Researcher: How does a small helical binder grip a surface where greasy side chains lie among acidic ones? It has to cover the former without stranding the latter away from water. That is the problem at this site on the sulfur relay protein DsrC, from sulfur-oxidizing symbionts.

The target sequence is MGITQLKQATAFIAVEVDEEGFLEDFNNWSESFADAIALDHGLTLDYEKLQLVGRMREAYVRNGSIISLRKMCRENEIDKKRIQHLFGSCLLLWRLSGLPYPGEEARSYLS

The starting binder, a 63-residue minibinder, is PSLESLGLAGEEGRKFLRFVKPIIRRIRRRNGLEETRRRIERMENPDMREYFRVALEEVLAEQ

The predicted pose of the binder on its target:
């Protein structure tokens, strides 16, 4: 399952972030990274949120851009309001997913 | 439990602490110690909860 695979990836990966708190190396993502970001924002990561983080990361692998969010939403039949309810913003989902700095315009759009 | 008993002995534990401790210090500075503990205690993954408990203990020991 996606959650089990994400959990197994958490144990041993050093995590570096840029000046804005975005993960520098996509492949260094871990559950401990996501939990640290969630803690910083006062968010509890439950199974549903971790599933969506996994799906967001899978979509990014296929698409490599801000379009990944729209495709993930379509594929999972959710909208921006649901993401805002669960995560507070699309930007926080992006940060939790360990995706790289999306550019100034995209960052504003995700907020 | 210690980071060693949780599988984060040695360099791995140091890397984890180096990443997490600044975040814990920021939360404590902005929200206070009680809120920092509450956030850690409500984490759903018990292994992560223990990792972050150890990280908080390390931050507190710096004083």
């Amino acid at each position: 399952m996606g959650i089990t695979q994400l959990k197994q990836a958490t144990a041993f990966i050093a995590v570096e972030v840029d000046e804005e708190g975005f993960l520098e190396d996509f492949n260094n993502w871990s559950e401990s990274f996501a939990d640290a970001i969630a803690l910083d924002h006062g968010l509890t990561l439950d199974y549903e949120k971790l599933q969506l983080v996994g799906r967001m990361r899978e979509a990014y692998v296929r698409n490599g851009s801000i379009i990944s969010l729209r495709k993930m939403c379509r594929e999972n039949e959710i909208d921006k309001k649901r993401i805002q309810h669960l995560f507070g913003s699309c930007l926080l989902l992006w940060r939790l997913s360990g995706l790289p700095y999306p550019g100034e315009e995209a960052r504003s759009y995700l907020s | 439990p210690s980071l060693e008993s949780l599988g984060l002995a040695g360099e791995e534990g140091r890397k984890f602490l180096r990443f997490v401790k600044p975040i814990i210090r920021r939360i404590r500075r902005r929200n206070g110690l009680e809120e920092t503990r509450r956030r850690i205690e409500r984490m759903e993954n018990p292994d992560m909860r223990e990792y972050f408990r150890v990280a908080l203990e390390e931050v507190l020991a710096e004083q």

Modeller: All the structures and binding effects here, however believable, are computed and not measured. Each candidate changes the binder and is compared with the template, the best design so far.

Researcher: Take Asn45 to Phe. That loop asparagine hydrogen-bonds to the target's Glu31.

Modeller: The candidate ranks far worse, and no reliable complex emerges. The ring cannot make that hydrogen bond and, in this setting, apparently finds nothing to make up for it.

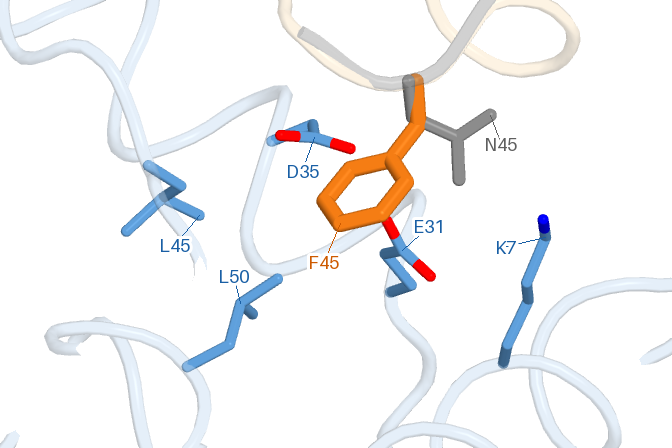
Asn45 to Phe, overlaid on the earlier pose near the target's Glu31 and Asp35, with the old side chain gray, the new one orange and target residues blue. Throughout, dashed lines are the polar contacts of just the one model drawn; only those that persist from model to model count as bonds in the text.

Researcher: What about Asp47 to Ser, in the fourth helix? The aspartate only grazes the target's Lys7.

Modeller: That is a large predicted loss. The binder shifts, and serine holds no lasting contact. So faint an original contact hardly explains this, though the negative charge may help position the binder.

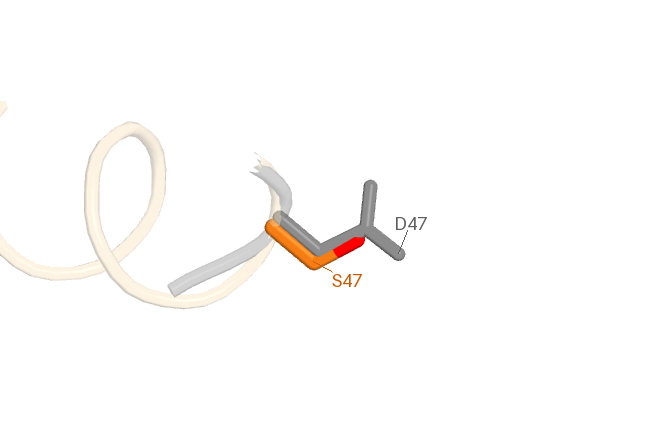
Asp47 to Ser, with the old binder overlaid on the new pose and no target residue near enough to draw.

Researcher: Suppose Ile23 to Arg comes with Glu44 to Leu. Ile23, in the second helix, lies against the target's Ala36 and Asp40. Glu44, in the loop, touches the target's Thr44 and its like-charged Asp46.

Modeller: The pair is a poorer predicted binder. Arg23 forms a salt bridge with Asp40, while Leu44 meets the target's Asp46, Tyr47 and Leu50, and the loop backbone bonds to its Asp35. But the pose moves: the binder's Phe19 loses the target's Phe33 and Ala36, and its Ile27 loses Asp40. That lost packing may outweigh the gains, though neither change can be singled out.

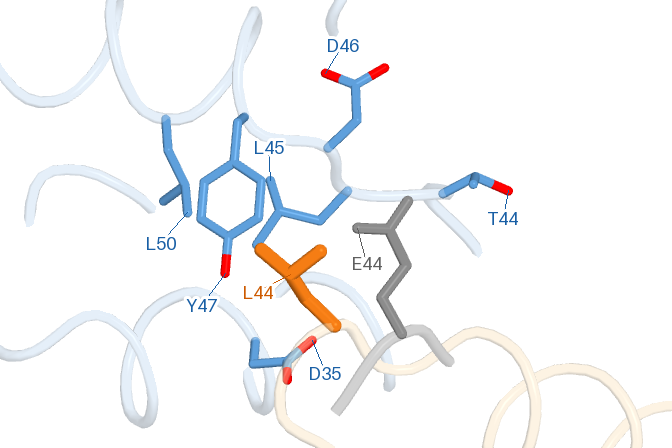
Glu44 to Leu, beside the target's Asp35, Asp46, Tyr47 and Leu50.

Researcher: And Leu8 to Phe with Asn45 to Phe? Leu8, in the first helix, just brushes the target's Ala11, and Asn45 bonds to its Glu31.

Modeller: This ranks far worse, with no dependable pose. The change at 45 does that alone, so we learn little about position 8 except that its ring offers no rescue.

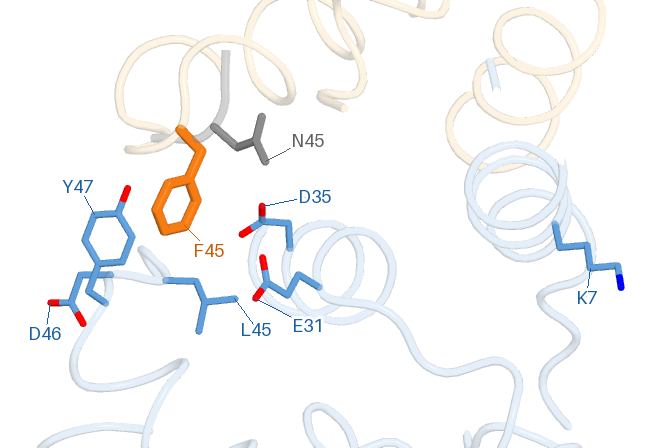
Asn45 to Phe, near the target's Lys7, Glu31 and Asp35.

Researcher: Consider Glu44 to Phe alone, replacing the acid beside the target's Thr44 and Asp46.

Modeller: It is predicted to strengthen binding, and becomes the template. The ring rests against the target's Leu45, Asp46, Tyr47 and Leu50, and the backbone at binder positions 44 and 45 hydrogen-bonds to the target's Asp35. The pose shifts, costing the binder's Ile23, Ile40 and Phe52 some packing. Removing charge repulsion while covering a hydrophobic patch probably more than repays that.

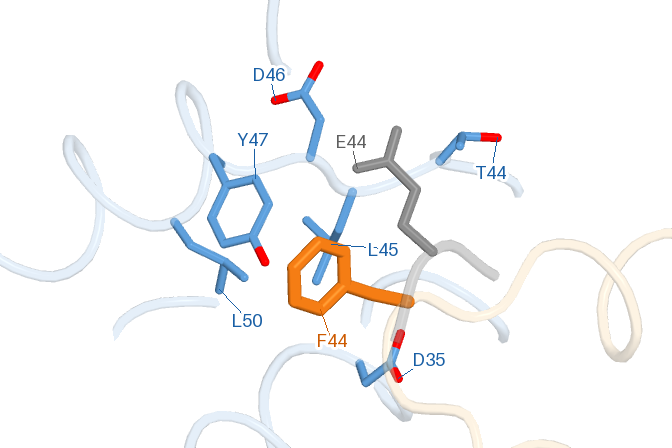
Glu44 to Phe, beside the target's Leu45, Asp46, Tyr47 and Leu50.

Researcher: How does Met43 to Asp fare? This loop methionine lies across the target's Asp35 and Leu39.

Modeller: It is a much poorer predicted binder, without a trustworthy pose. A short carboxylate would cover the leucine badly and probably repel Asp35.

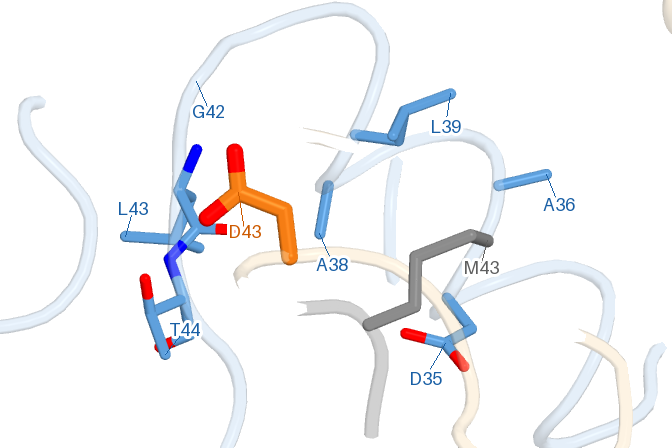
Met43 to Asp, overlaid on the earlier pose by the target's Asp35 and Leu39.

Researcher: Now Phe16 to Leu, in the second helix. The ring starts out on the target's Ser32, but in this template touches its Ile13.

Modeller: The candidate ranks worse. Leucine touches both Phe12 and Ile13 on the target, so the contacts give no clear reason. The smaller side chain may fill the space less well here.

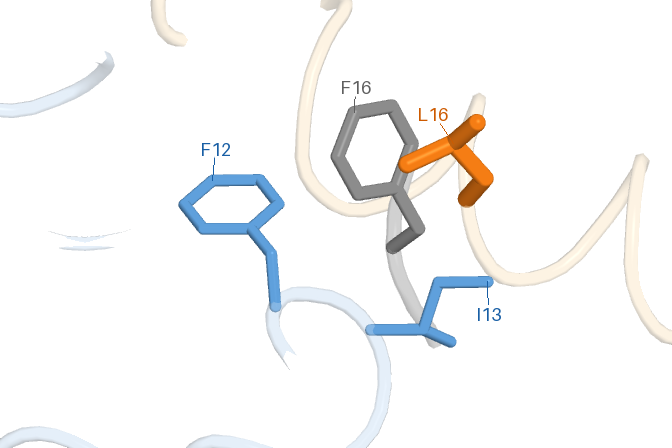
Phe16 to Leu, next to the target's Phe12 and Ile13.

Researcher: What of Arg39 to Leu with Tyr51 to Gln? Arg39, in the third helix, bonds to the backbone of the target's Leu39 and Asp40 and leans on its Leu39 and Gly42. Tyr51, in the fourth, has no regular partner.

Modeller: Together they are predicted to weaken binding greatly, and the pose becomes uncertain. Arginine can donate hydrogen bonds to the carbonyls exposed at a helix's end, which leucine cannot. That is a plausible cause, but the change at 51 may contribute.

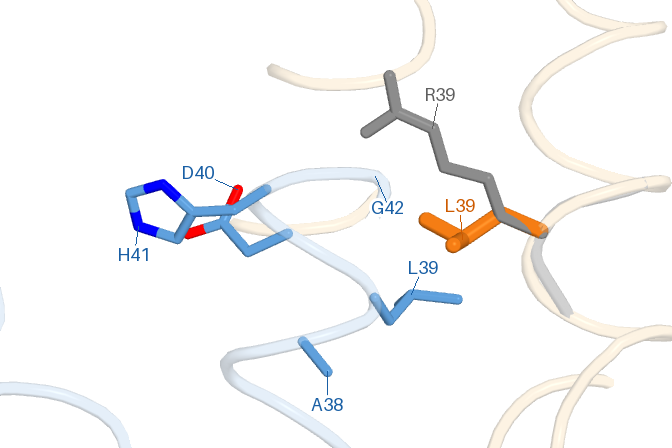
Arg39 to Leu, overlaid on the earlier pose by the target's Leu39, Asp40 and Gly42.

Researcher: Take Phe16 to Leu with Phe44 to Leu. One ring touches the target's Ile13, the other its patch around Tyr47 and Leu50.

Modeller: A large predicted loss follows. Yet Leu16 reaches the target's Phe12 and Ile13, and Leu44 keeps all the ring's partners, including the backbone bond to Asp35. The contacts leave this unexplained, though shrinking both side chains may loosen the fit.

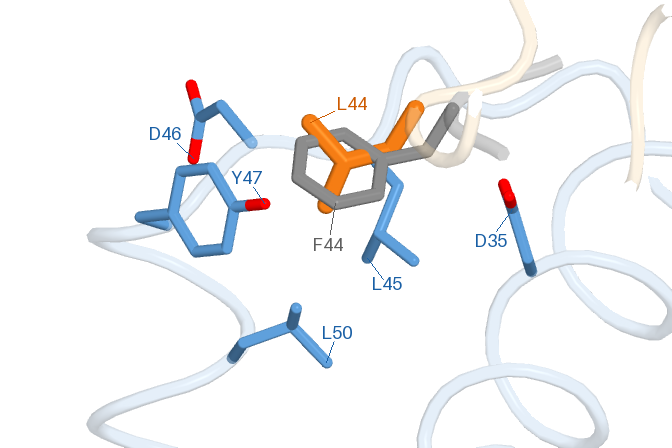
Phe44 to Leu, among the target's Asp35, Leu45, Tyr47 and Leu50.

Researcher: What happens with Ile40 to Asn and Met43 to Arg? Ile40, in the third helix, now skims the target's Leu39, while Met43 covers that leucine and Asp35.

Modeller: They rank far worse, and no convincing complex forms. Arginine might seem suited to Asp35, but both changes put polar groups by the target's Leu39, which probably prefers nonpolar cover. Their effects cannot be separated.

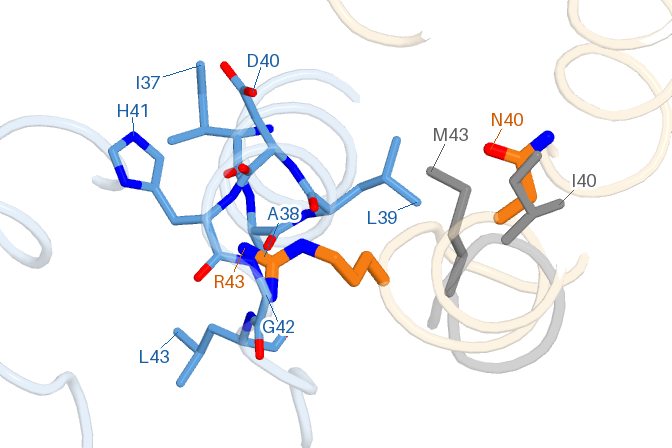
Met43 to Arg and Ile40 to Asn, overlaid on the earlier pose around the target's Ala38, Leu39 and Asp40.

Researcher: And Arg26 to Tyr? That second-helix arginine makes a salt bridge with the target's Asp40.

Modeller: Predicted binding weakens sharply, leaving no credible pose. Tyrosine can donate a hydrogen bond but has no positive charge, which suggests that the charge pairing matters.

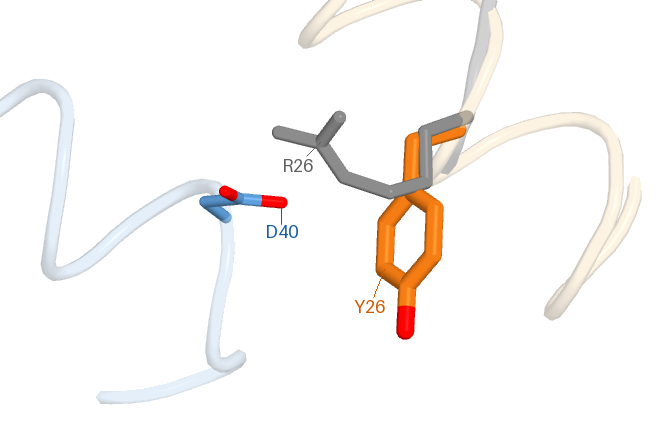
Arg26 to Tyr, overlaid on the earlier pose opposite the target's Asp40.

Researcher: Suppose Arg26 to Leu accompanies Phe44 to Gln. The old residues meet the target's Asp40 and its Tyr47 patch, respectively.

Modeller: This is a far poorer predicted binder, and its placement is unreliable. Leucine cannot form the salt bridge, and glutamine brings a polar amide to a largely greasy patch. Either might be enough.

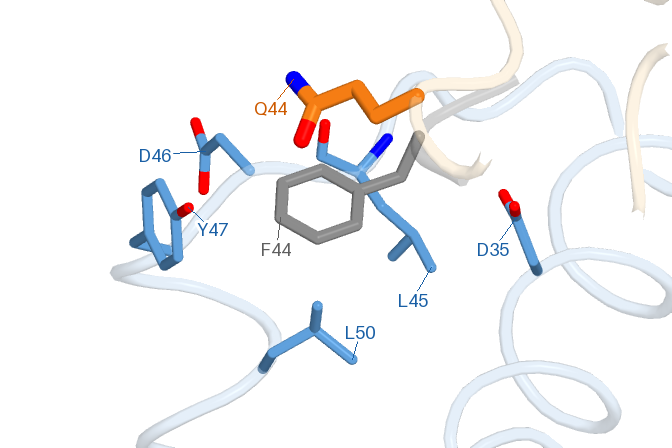
Phe44 to Gln, overlaid on the earlier pose by the target's Leu45, Tyr47 and Leu50.

Researcher: How about Phe16 to Leu with Phe44 to Gln, replacing the rings on the target's Ile13 and around its Tyr47?

Modeller: The candidate ranks far worse. The binder moves, Leu16 has no stable partner, and Gln44 touches only the target's Thr44. The loop's backbone bonds to Asp35 vanish too. The drop exceeds that for Leu16 alone, suggesting that glutamine seats the loop poorly.

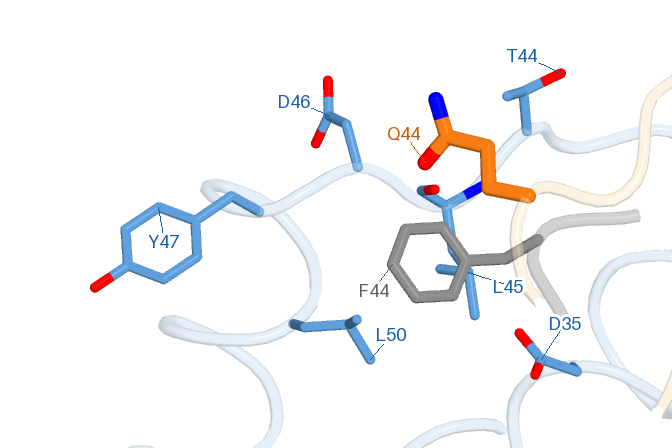
Phe44 to Gln, with the target's Asp35, Thr44 and Tyr47.

Researcher: And Phe44 to Gln with Tyr51 to Arg? Phe44 covers the target's Tyr47 patch, while Tyr51 has no consistent contact.

Modeller: The predicted loss is large, with no well-defined pose. Every candidate carrying Gln44 so far ranks far worse, which casts suspicion on it, although it never appears alone.

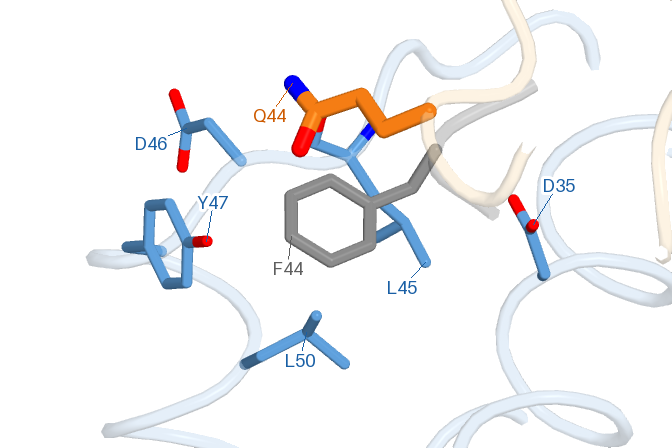
Phe44 to Gln, overlaid on the earlier pose near the target's Asp46, Tyr47 and Leu50.

Researcher: Consider Phe16 to Leu with Phe19 to Lys. Phe16 touches the target's Ile13. Phe19, a helical turn away, now only brushes its Ile13, Val15 and Ala36.

Modeller: This is a predicted gain, and both changes join Phe44 in the template. Leu16 and Lys19 both lie against the target's Phe12 and Ile13, and the lysine hydrogen-bonds to the backbone of its Val15. The binder's Leu8 also reaches the target's Ala9, while its Asp47 and Tyr51 engage the target's Gln5. Since Leu16 alone ranks worse, Lys19 makes the difference in this pairing, probably by offering both a greasy stem and a bonding tip.

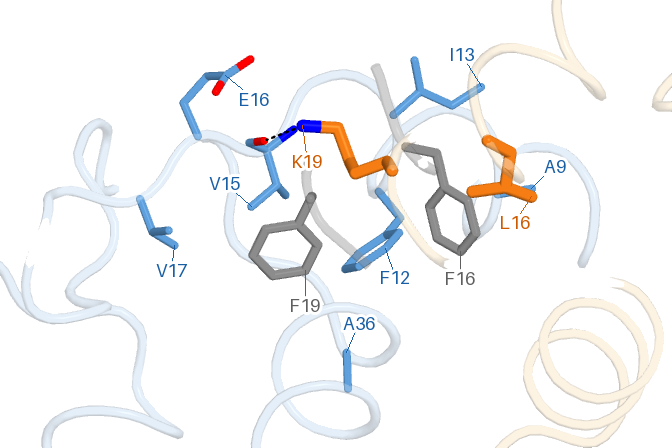
Phe19 to Lys and Phe16 to Leu, beside the target's Phe12, Ile13, Val15 and Glu16.

Researcher: What about Phe44 to Leu with Asn45 to Phe? Phe44 covers the target's Leu45, Asp46, Tyr47 and Leu50, and both residues bond through their backbone to its Asp35.

Modeller: The pair ranks better and is carried into the template. Leu44 keeps those contacts, while Phe45 retains its backbone bond and settles against the target's Gln8, Glu31, Asp35 and Leu50. The binder's Asp47 gains the target's Leu6 and Gln8, bonding to the latter's backbone, though Tyr51 loses its bond to Gln5. Both changes appear in earlier predicted losses, so context evidently matters. The repositioned loop, or a smaller neighbor, may give the ring room, but neither change earns the credit alone.

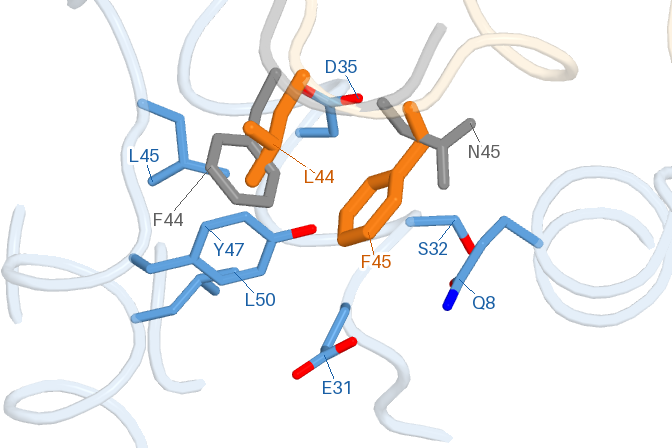
Phe44 to Leu and Asn45 to Phe, among the target's Gln8, Glu31, Asp35, Tyr47 and Leu50.

Researcher: How does Phe45 to His compare? The phenylalanine sits among the target's Gln8, Glu31, Asp35 and Leu50.

Modeller: Histidine makes a much poorer predicted binder, with no secure pose. Its smaller, more polar ring probably cannot supply the packing that this version of the loop relies on.

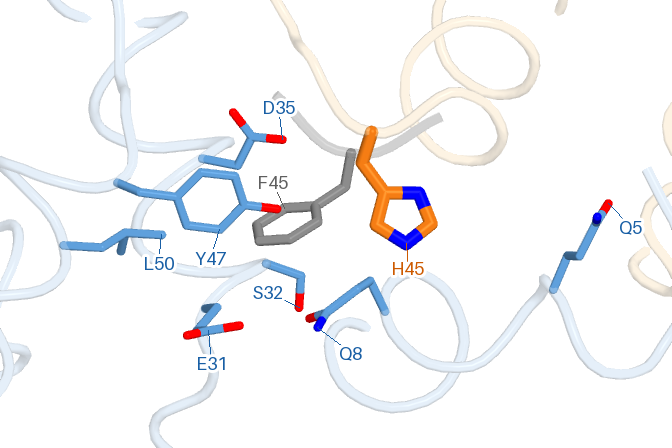
Phe45 to His, overlaid on the earlier pose by the target's Gln8, Glu31, Asp35 and Leu50.

Researcher: Take Met43 to Leu with Ala55 to Ile. Met43 spans the target's Asp35 and Leu39, and Ala55, in the fourth helix, makes no lasting target contact.

Modeller: They are predicted to weaken binding severely, and the pose is doubtful. Branched leucine may lack methionine's reach and flexibility, or isoleucine may crowd the binder's own helices. This candidate cannot distinguish the two.

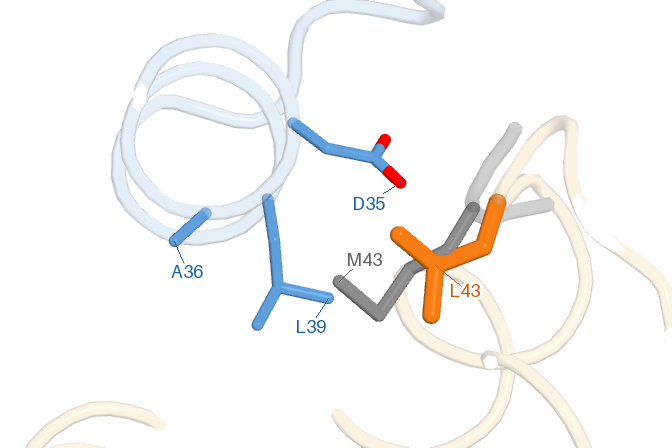
Met43 to Leu, overlaid on the earlier pose near the target's Asp35, Ala36 and Leu39.

Researcher: And Arg39 to Phe? The arginine still bonds to the backbone of the target's Leu39 and Asp40, and rests on its Leu39 and Gly42.

Modeller: It ranks far worse, with no reliable placement. This time the change stands alone, supporting the idea that hydrophobic bulk cannot replace those hydrogen bonds.

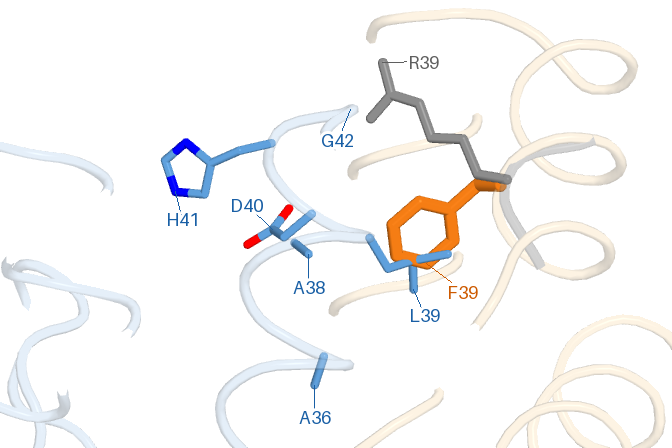
Arg39 to Phe, overlaid on the earlier pose by the target's Leu39, Asp40 and Gly42.

Researcher: Which design comes out best overall?

Modeller: The template carrying Phe16 to Leu, Phe19 to Lys, Glu44 to Leu and Asn45 to Phe. It ranks far better than the start, and its interface is predicted with confidence.

Its sequence is PSLESLGLAGEEGRKLLRKVKPIIRRIRRRNGLEETRRRIERMLFPDMREYFRVALEEVLAEQ

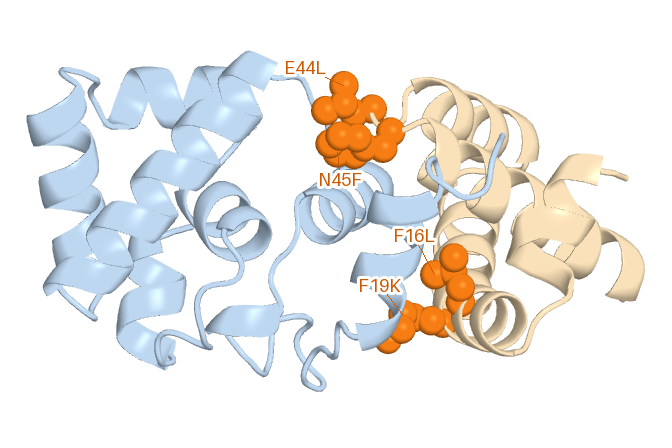
The whole final complex, with the target pale blue, the binder pale orange and side chains that differ from the start as orange spheres.

Researcher: So what does this target want from a binder?

Modeller: The predictions favor hydrophobic cover combined with well-placed polar bonds. The binder's loop needs a nonpolar residue at 44 against the target's Leu45, Tyr47 and Leu50, with backbone hydrogen bonds to its Asp35. In the best design, that means Leu44 beside Phe45. The binder's Met43, Ile27 and Phe52 cover the target's Leu39, while Arg26 pairs with its Asp40 and Arg39 bonds to the backbone there.

Toward the target's N-terminus, the predictions favor Leu16 together with Lys19 over its Phe12 and Ile13, the lysine also bonding to its Val15 backbone and Glu16 side chain. They favor keeping the binder's Asp47, which ends up hydrogen-bonded to the target's backbone from Lys7 to Ala9, with the binder's Met48 packed alongside.

They argue against replacing either arginine with an uncharged hydrophobic or aromatic residue, putting a charge at 43, an acid or amide at 44, or histidine at 45. And they warn against judging positions 16, 44 and 45 in isolation, since the same side chain can belong to a predicted loss in one setting and a predicted gain in another.